# Nanobody variants against Acyl-CoA-binding protein homolog 3

The target was Acyl-CoA-binding protein homolog 3 from *Caenorhabditis elegans*.

Target sequence: MSLQEKFDAAVEIIQKLPKTGPVATSNDQKLTFYSLFKQASIGDVNTDRPGIFSIIERKKWDSWKELEGVSQDEAKERYIKALNDMFDKIAEELDVAAWLEQIDPVIKTNLALIGK

Starting nanobody, numbered sequentially: QVQLVETGGGLVQPGGSLRLSCTASGFAFYYHDTRWVRQAPGKGLEWLSGISPFEGTTTYADSVKGRFTISRDNAKNTLYLQMNSLQPDDTAVYFCAADNNYWYYSLSDDDDNDYWGQGTQVTVSS

Co-folded model of the target and the binder:
Amino acid sequence: MSLQEKFDAAVEIIQKLPKTGPVATSNDQKLTFYSLFKQASIGDVNTDRPGIFSIIERKKWDSWKELEGVSQDEAKERYIKALNDMFDKIAEELDVAAWLEQIDPVIKTNLALIGK
Amino acid sequence: QVQLVETGGGLVQPGGSLRLSCTASGFAFYYHDTRWVRQAPGKGLEWLSGISPFEGTTTYADSVKGRFTISRDNAKNTLYLQMNSLQPDDTAVYFCAADNNYWYYSLSDDDDNDYWGQGTQVTVSS
């Protein structure tokens, strides 16, 4: 599979993860996936920093800004690695095979596509 | 910069057809829930049709089912609405829109704004 195809599969996994349950992402993990997605799909930040009353939007923008200069392909690679690292940690804490049977089946399919 | 640009509107006679286009820049439609919405004179927004991210499942409002067809060309980053059998009550400004943050990485449900185009006028008149 091409890097682009693996990246698309990884983004779909993140999009379809259950919002509740035994696996929860932290705000730091959410910012990591957000910023890498923006850098991979758009490239360098192309908007002005949000105003001071937009605290969450400023955090999102700042995390994307930190990736300025990282190529789109490198950002795709880092996104996939961050996903793999997250699933390695999940596997330390629960039976991933049993959990995958309870959630959107596309997640299992896409994990196989990215070689997990 | 994020931008959605609708084209293809105009004046058409009843029973006629139009094809609307919406080209996105600054993001790819493939990752987003995308849709067409219209606003008739003096009325609120009416959702017409949508395409889901990735697999691209299409849905339609009952008012347009069978007459309108939504489609997406990922290579051109363009959303289409083919409108057939147009009638005077289809007269409206037509907008394309996409969710800004459809996926899991939102830090707050209340902090996301959808992307909207400026709209294109469709007028059906004899």
């Amino acid at each position: 599979m091409s890097l682009q195809e693996k990246f698309d599969a990884a983004v779909e996994i993140i999009q379809k993860l259950p919002k509740t349950g035994p696996v929860a992402t932290s705000n730091d993990q959410k910012l990591t996936f957000y910023s890498l997605f923006k850098q991979a799909s758009i490239g360098d930040v192309n908007t002005d920093r949000p105003g001071i009353f937009s605290i969450i939007e400023r955090k999102k923008w700042d995390s994307w800004k930190e990736l300025e200069g990282v190529s789109q392909d490198e950002a795709k690679e880092r996104y996939i690695k961050a996903l793999n690292d997250m699933f390695d940690k999940i596997a330390e804490e629960l039976d991933v095979a049993a959990w995958l049977e309870q959630i959107d089946p596309v997640i299992k399919t896409n994990l196989a596509l990215i070689g997990k | 910069q994020v931008q959605l640009v609708e084209t293809g509107g105009g004046l058409v006679q009843p029973g006629g057809s139009l094809r609307l286009s919406c080209t996105a820049s600054g993001f790819a439609f493939y990752y987003h829930d995308t849709r067409w919405v219209r606003q008739a004179p003096g009325k609120g927004l009416e959702w017409l049709s949508g395409i889901s991210p990735f697999e691209g499942t299409t849905t339609y409002a009952d008012s347009v089912k069978g007459r309108f067809t939504i489609s997406r060309d990922n290579a051109k980053n363009t959303l289409y609405l083919q409108m057939n059998s147009l009638q005077p009550d289809d007269t409206a400004v037509y907008f394309c829109a996409a969710d800004n943050n459809y996926w899991y990485y939102s830090l707050s449900d209340d902090d996301d704004n959808d992307y909207w185009g400026q709209g294109t006028q469709v007028t059906v008149s004899s």

All structures and effects on binding came from computational prediction of the interface, and none was measured.

## The CDR3 loop

The CDR3 mutant Y105W/S106Q was predicted to bind more tightly than the starting design, and became the incumbent. Binder Tyr105 had rested against target Lys30 and Tyr34, whereas tryptophan lay against Ile14 and Lys30. Binder residue 106 only grazed that lysine, before and after. The larger ring may have buried more nonpolar surface, although neither swap was tested alone.

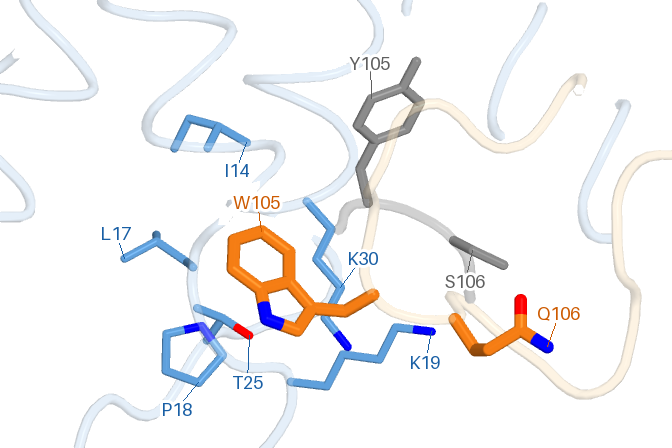
Y105W/S106Q, with the old binder overlaid on the new pose: old side chains gray, new ones orange, and target residues, including Ile14 and Lys30, blue. Throughout, dashed lines are the polar contacts of just the one model drawn; the discussion ignores those that don't recur across predictions.

Y104I/Q106S/D112E was expected to grip the target more tightly than the incumbent, and was carried forward. Binder Ile104 kept the tyrosine's contact with target Ile14 and exchanged Phe33 for Thr25. The restored Ser106 formed a backbone hydrogen bond with target Lys30. Binder Asp112 had no stable partner in the incumbent, but the longer glutamate made a salt bridge to target Lys60. Any of these could have contributed.

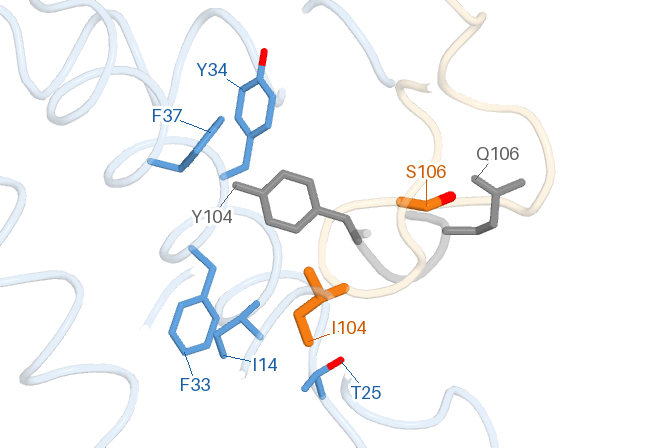
Y104I/Q106S beside target Ile14, Thr25 and Phe33.

## Aromatic contacts and their flanks

With Y31L swapped into CDR1, the nanobody ended up a far weaker predicted binder, with no reliable placement on the target. Binder Tyr31 had hydrogen-bonded to target Gln4 and Asp8 while nestling against Phe7, Asp8, Val11 and Phe37. Leucine offers neither a hydroxyl nor a flat ring, which probably made it a poor match for this partly polar helical surface.

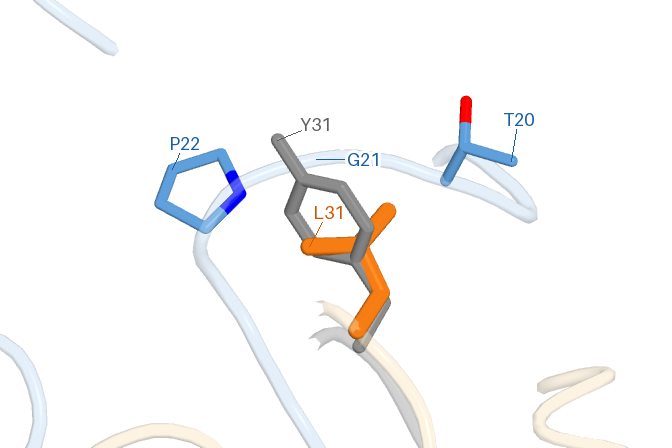
Y31L, with the old binder overlaid on the new pose, near target Thr20, Gly21 and Pro22.

In mutant F54I/I104D, predicted binding was greatly diminished, and no dependable complex emerged. Phe54 in CDR2 had covered target Val11, Glu12 and Gln15, and binder Ile104 had touched target Ile14 and Thr25. Losing the ring, placing a charge beside a hydrophobic residue, or both could have been responsible.

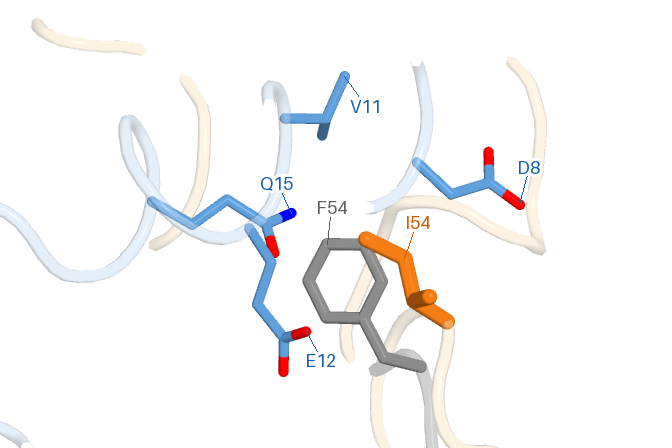
F54I beside target Val11, Glu12 and Gln15.

G26V/Y102N/E112R could be called about neutral for predicted binding, and the incumbent stayed. In a shifted pose, Val26 in CDR1 turned a glancing contact with target Lys38 into a backbone hydrogen bond. Binder Asn102 hydrogen-bonded to target Gln15, where tyrosine had simply rested, and reached Phe37. Binder Arg112 lost the salt bridge to target Lys60, as its positive charge would suggest. Gains and losses may have cancelled.

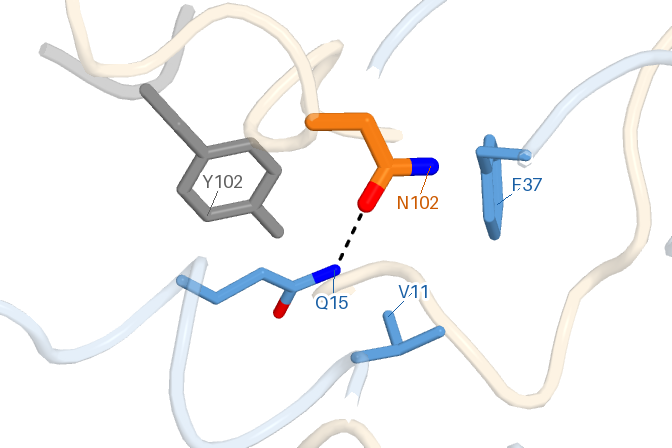
Y102N, with the old binder overlaid on the new pose, near target Val11, Gln15 and Phe37.

Against the incumbent, F27Y/F54T/S108L was computed to bind far more weakly, and could not be placed with confidence. Binder Phe27 and Ser108 had only brushed target Ile42 and Ile56, respectively. Removal of the binder's well-seated Phe54 ring was therefore the likeliest cause, though it was not isolated.

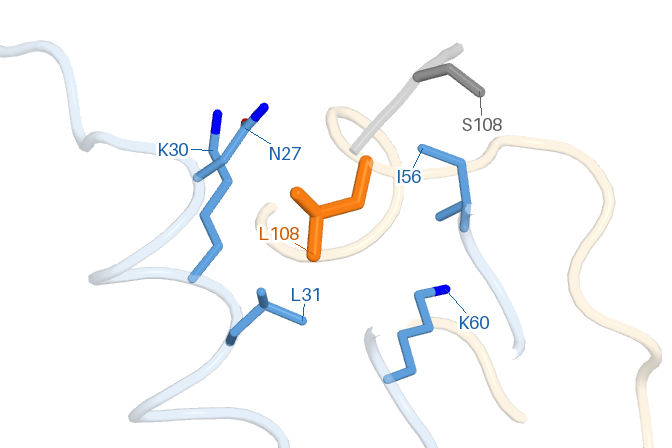
S108L near target Asn27, Lys30, Ile56 and Lys60.

## The CDR3 aromatic cluster and acidic stretch

W103P was expected to hold the target about as tightly as the incumbent, and was not retained. Binder Trp103 had hydrogen-bonded to the backbone of target Leu17 and lain against Leu17, Pro18, Lys19 and Thr25. Proline kept only the Lys19 contact. The pose shifted, however, and new hydrogen bonds from binder Gly26 and Tyr102 to target Lys38 and Gln15, respectively, may have compensated.

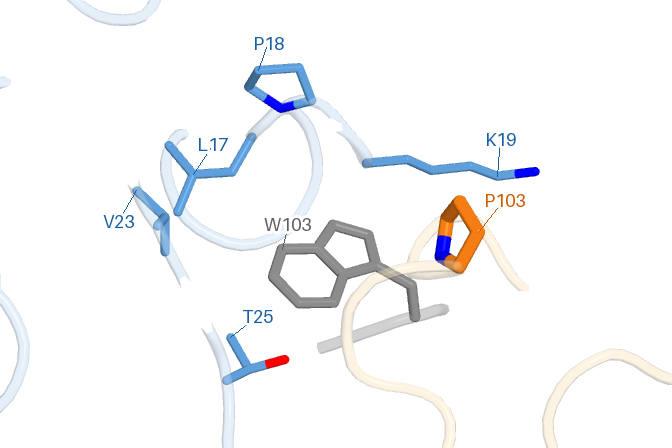
W103P beside target Leu17, Pro18, Lys19 and Thr25.

Swapping in Y102F/W105Y left a weaker predicted binder. Binder Phe102 stayed on target Gln15 and added Phe37. Binder Trp105, which in this incumbent lay against target Tyr34 and Phe37, gave way to a tyrosine touching Ile14, Lys30 and Phe33. These contacts did not readily explain the decline, although a preference for tryptophan over tyrosine would also fit the first mutant.

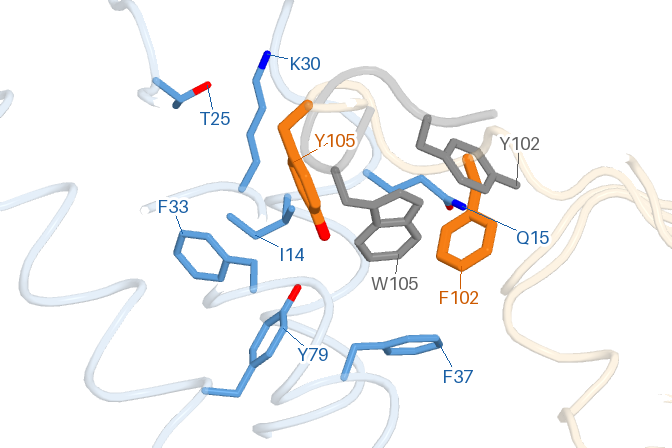
Y102F/W105Y among target Ile14, Gln15, Lys30, Phe33 and Phe37.

For mutant S108I/D111N/E112R, modelled binding was sharply reduced. Binder Ile108 lost serine's faint contact with target Ile56, and Asn111 only skimmed the isoleucine on which aspartate had rested. The salt bridge to target Lys60 disappeared, and the shifted pose cost binder Tyr31 its hydrogen bond to target Gln4. Because E112R had also appeared in a neutral mutant, the broken bridge alone seemed an insufficient explanation.

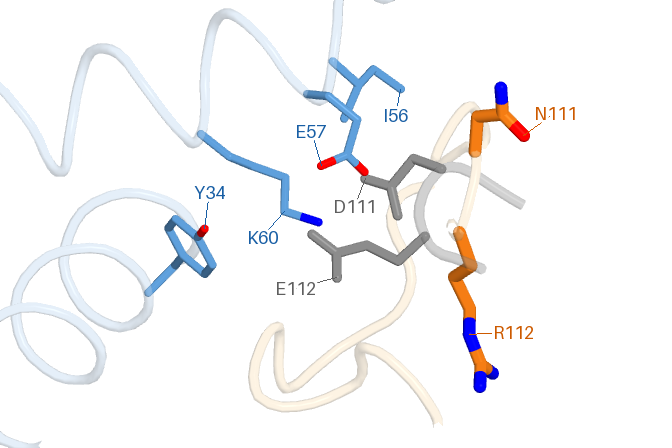
D111N/E112R near target Ile56, Glu57 and Lys60.

F54G/W103R counted as a heavy loss for predicted binding, yielding no trustworthy pose. Glycine removed the ring that had covered target Val11, Glu12 and Gln15, while arginine introduced a positive charge where tryptophan had met target Lys19. Since proline had been tolerated at binder position 103, suspicion fell again on position 54, though charge repulsion remained possible.

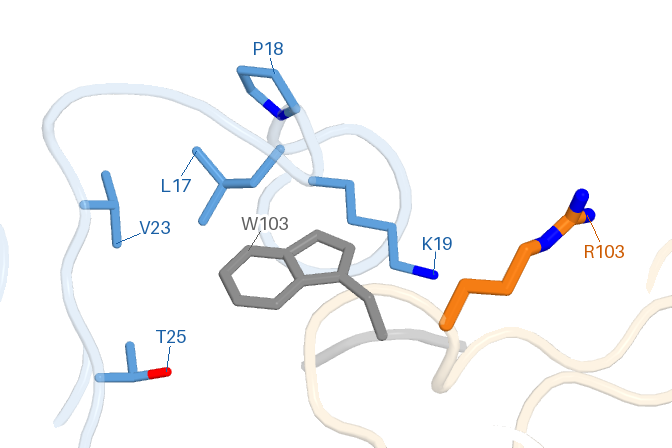
W103R beside target Leu17, Pro18, Lys19 and Thr25.

## The CDR1 edge and central CDR3

Compared with the incumbent, A28V was predicted to bind slightly more tightly, and replaced it. Ala28 in CDR1 had made no lasting contact, whereas valine reached target Ser41, and nearby binder Gly26 gained a backbone hydrogen bond to target Lys38. The extra bulk plausibly helped settle the loop against this helix.

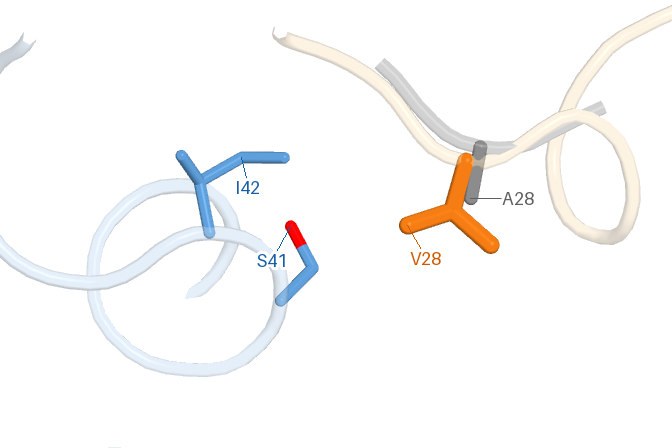
A28V beside target Ser41 and Ile42.

Y102S/W105L/S106D was expected to bind more weakly than the new incumbent. Binder Ser102 gave up target Gln15, and binder Leu105 left target Ile14, tryptophan's partner in this incumbent, for Lys30, Leu31, Tyr34 and Lys60. Binder Asp106 gained a salt bridge to target Lys19, but the pose moved and CDR1 lost contacts with target Lys38 and Phe7. The new interactions apparently did not repay those losses.

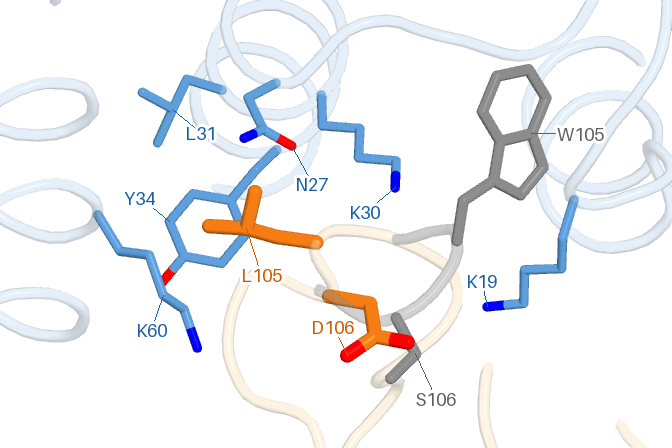
W105L/S106D, with the old binder overlaid on the new pose, near target Lys19, Lys30, Leu31 and Tyr34.

## Acidic positions in CDR2 and CDR3

With E55S swapped into CDR2, the nanobody became a far weaker predicted binder, lacking any convincing pose. Binder Glu55 had sat close to the like-charged target Glu12, so the contacts did not explain why removing its charge hurt. It had formed a salt bridge with target Lys16 in the starting design and some other mutants, which hinted at a useful electrostatic role.

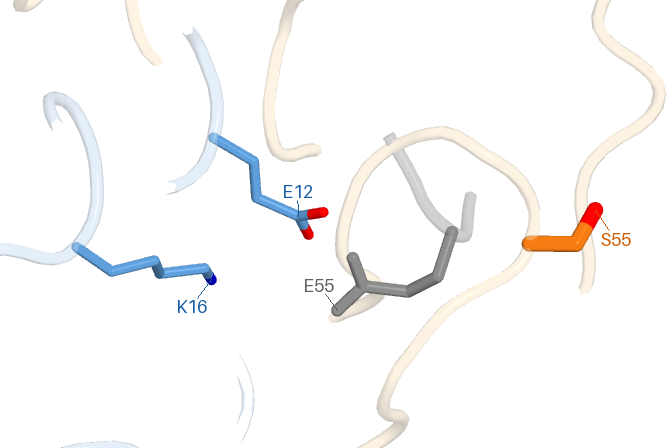
E55S near target Glu12 and Lys16.

In mutant W105Q/D111F, computed binding fell steeply. Binder Gln105 abandoned target Ile14 for Gln15 and Lys19, hydrogen-bonding to the Gln15 backbone, while binder Phe111 touched target Ile56 as aspartate had. Binder Tyr102 moved off target Gln15, and CDR1 again lost contacts. Replacing a large ring with a polar side chain may have unsettled the loops, but the two swaps were not separated.

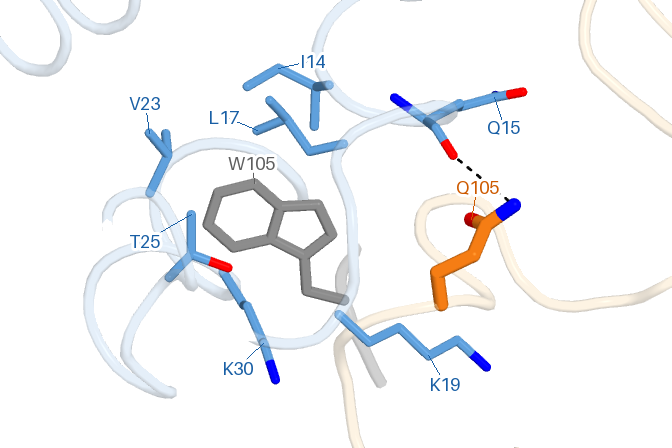
W105Q beside target Ile14, Gln15 and Lys19.

## The whole interface

The best design carried A28V/Y104I/Y105W/D112E. It was predicted to bind far better than the starting nanobody, and its interface was modelled with moderate confidence.

Final sequence: QVQLVETGGGLVQPGGSLRLSCTASGFVFYYHDTRWVRQAPGKGLEWLSGISPFEGTTTYADSVKGRFTISRDNAKNTLYLQMNSLQPDDTAVYFCAADNNYWIWSLSDDDENDYWGQGTQVTVSS

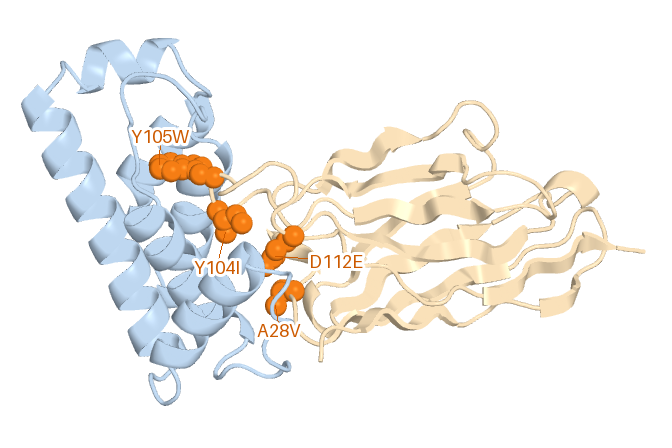
The final complex, with the target pale blue, the binder pale orange and the side chains of A28V/Y104I/Y105W/D112E as orange spheres.

The predictions favored aromatic side chains along the target's helical surface from Gln4 to Gln15. Binder Tyr31 supplied both packing and hydrogen bonds there, and every mutant lacking Phe54 fared far worse, although each carried other swaps. Single swaps also supported glutamate over serine at binder position 55 and, slightly, valine over alanine at 28, facing target Ser41.

In CDR3, the favored combination had tryptophan at 105 near target Ile14, isoleucine at 104 and glutamate at 112. None was tested alone, and the latter two made no steady contact in the final model. Binder Tyr102 covered target Gln15, while Asp111 and the unvaried Leu107 met target Ile56. Binder position 103 tolerated proline.

The predictions argued against shrinking binder Tyr31 or Phe54, removing the charge of Glu55 and, less certainly, replacing Trp105 with smaller side chains. A new salt bridge or hydrogen bond did not ensure better predicted binding, particularly when CDR1 lost contacts in exchange.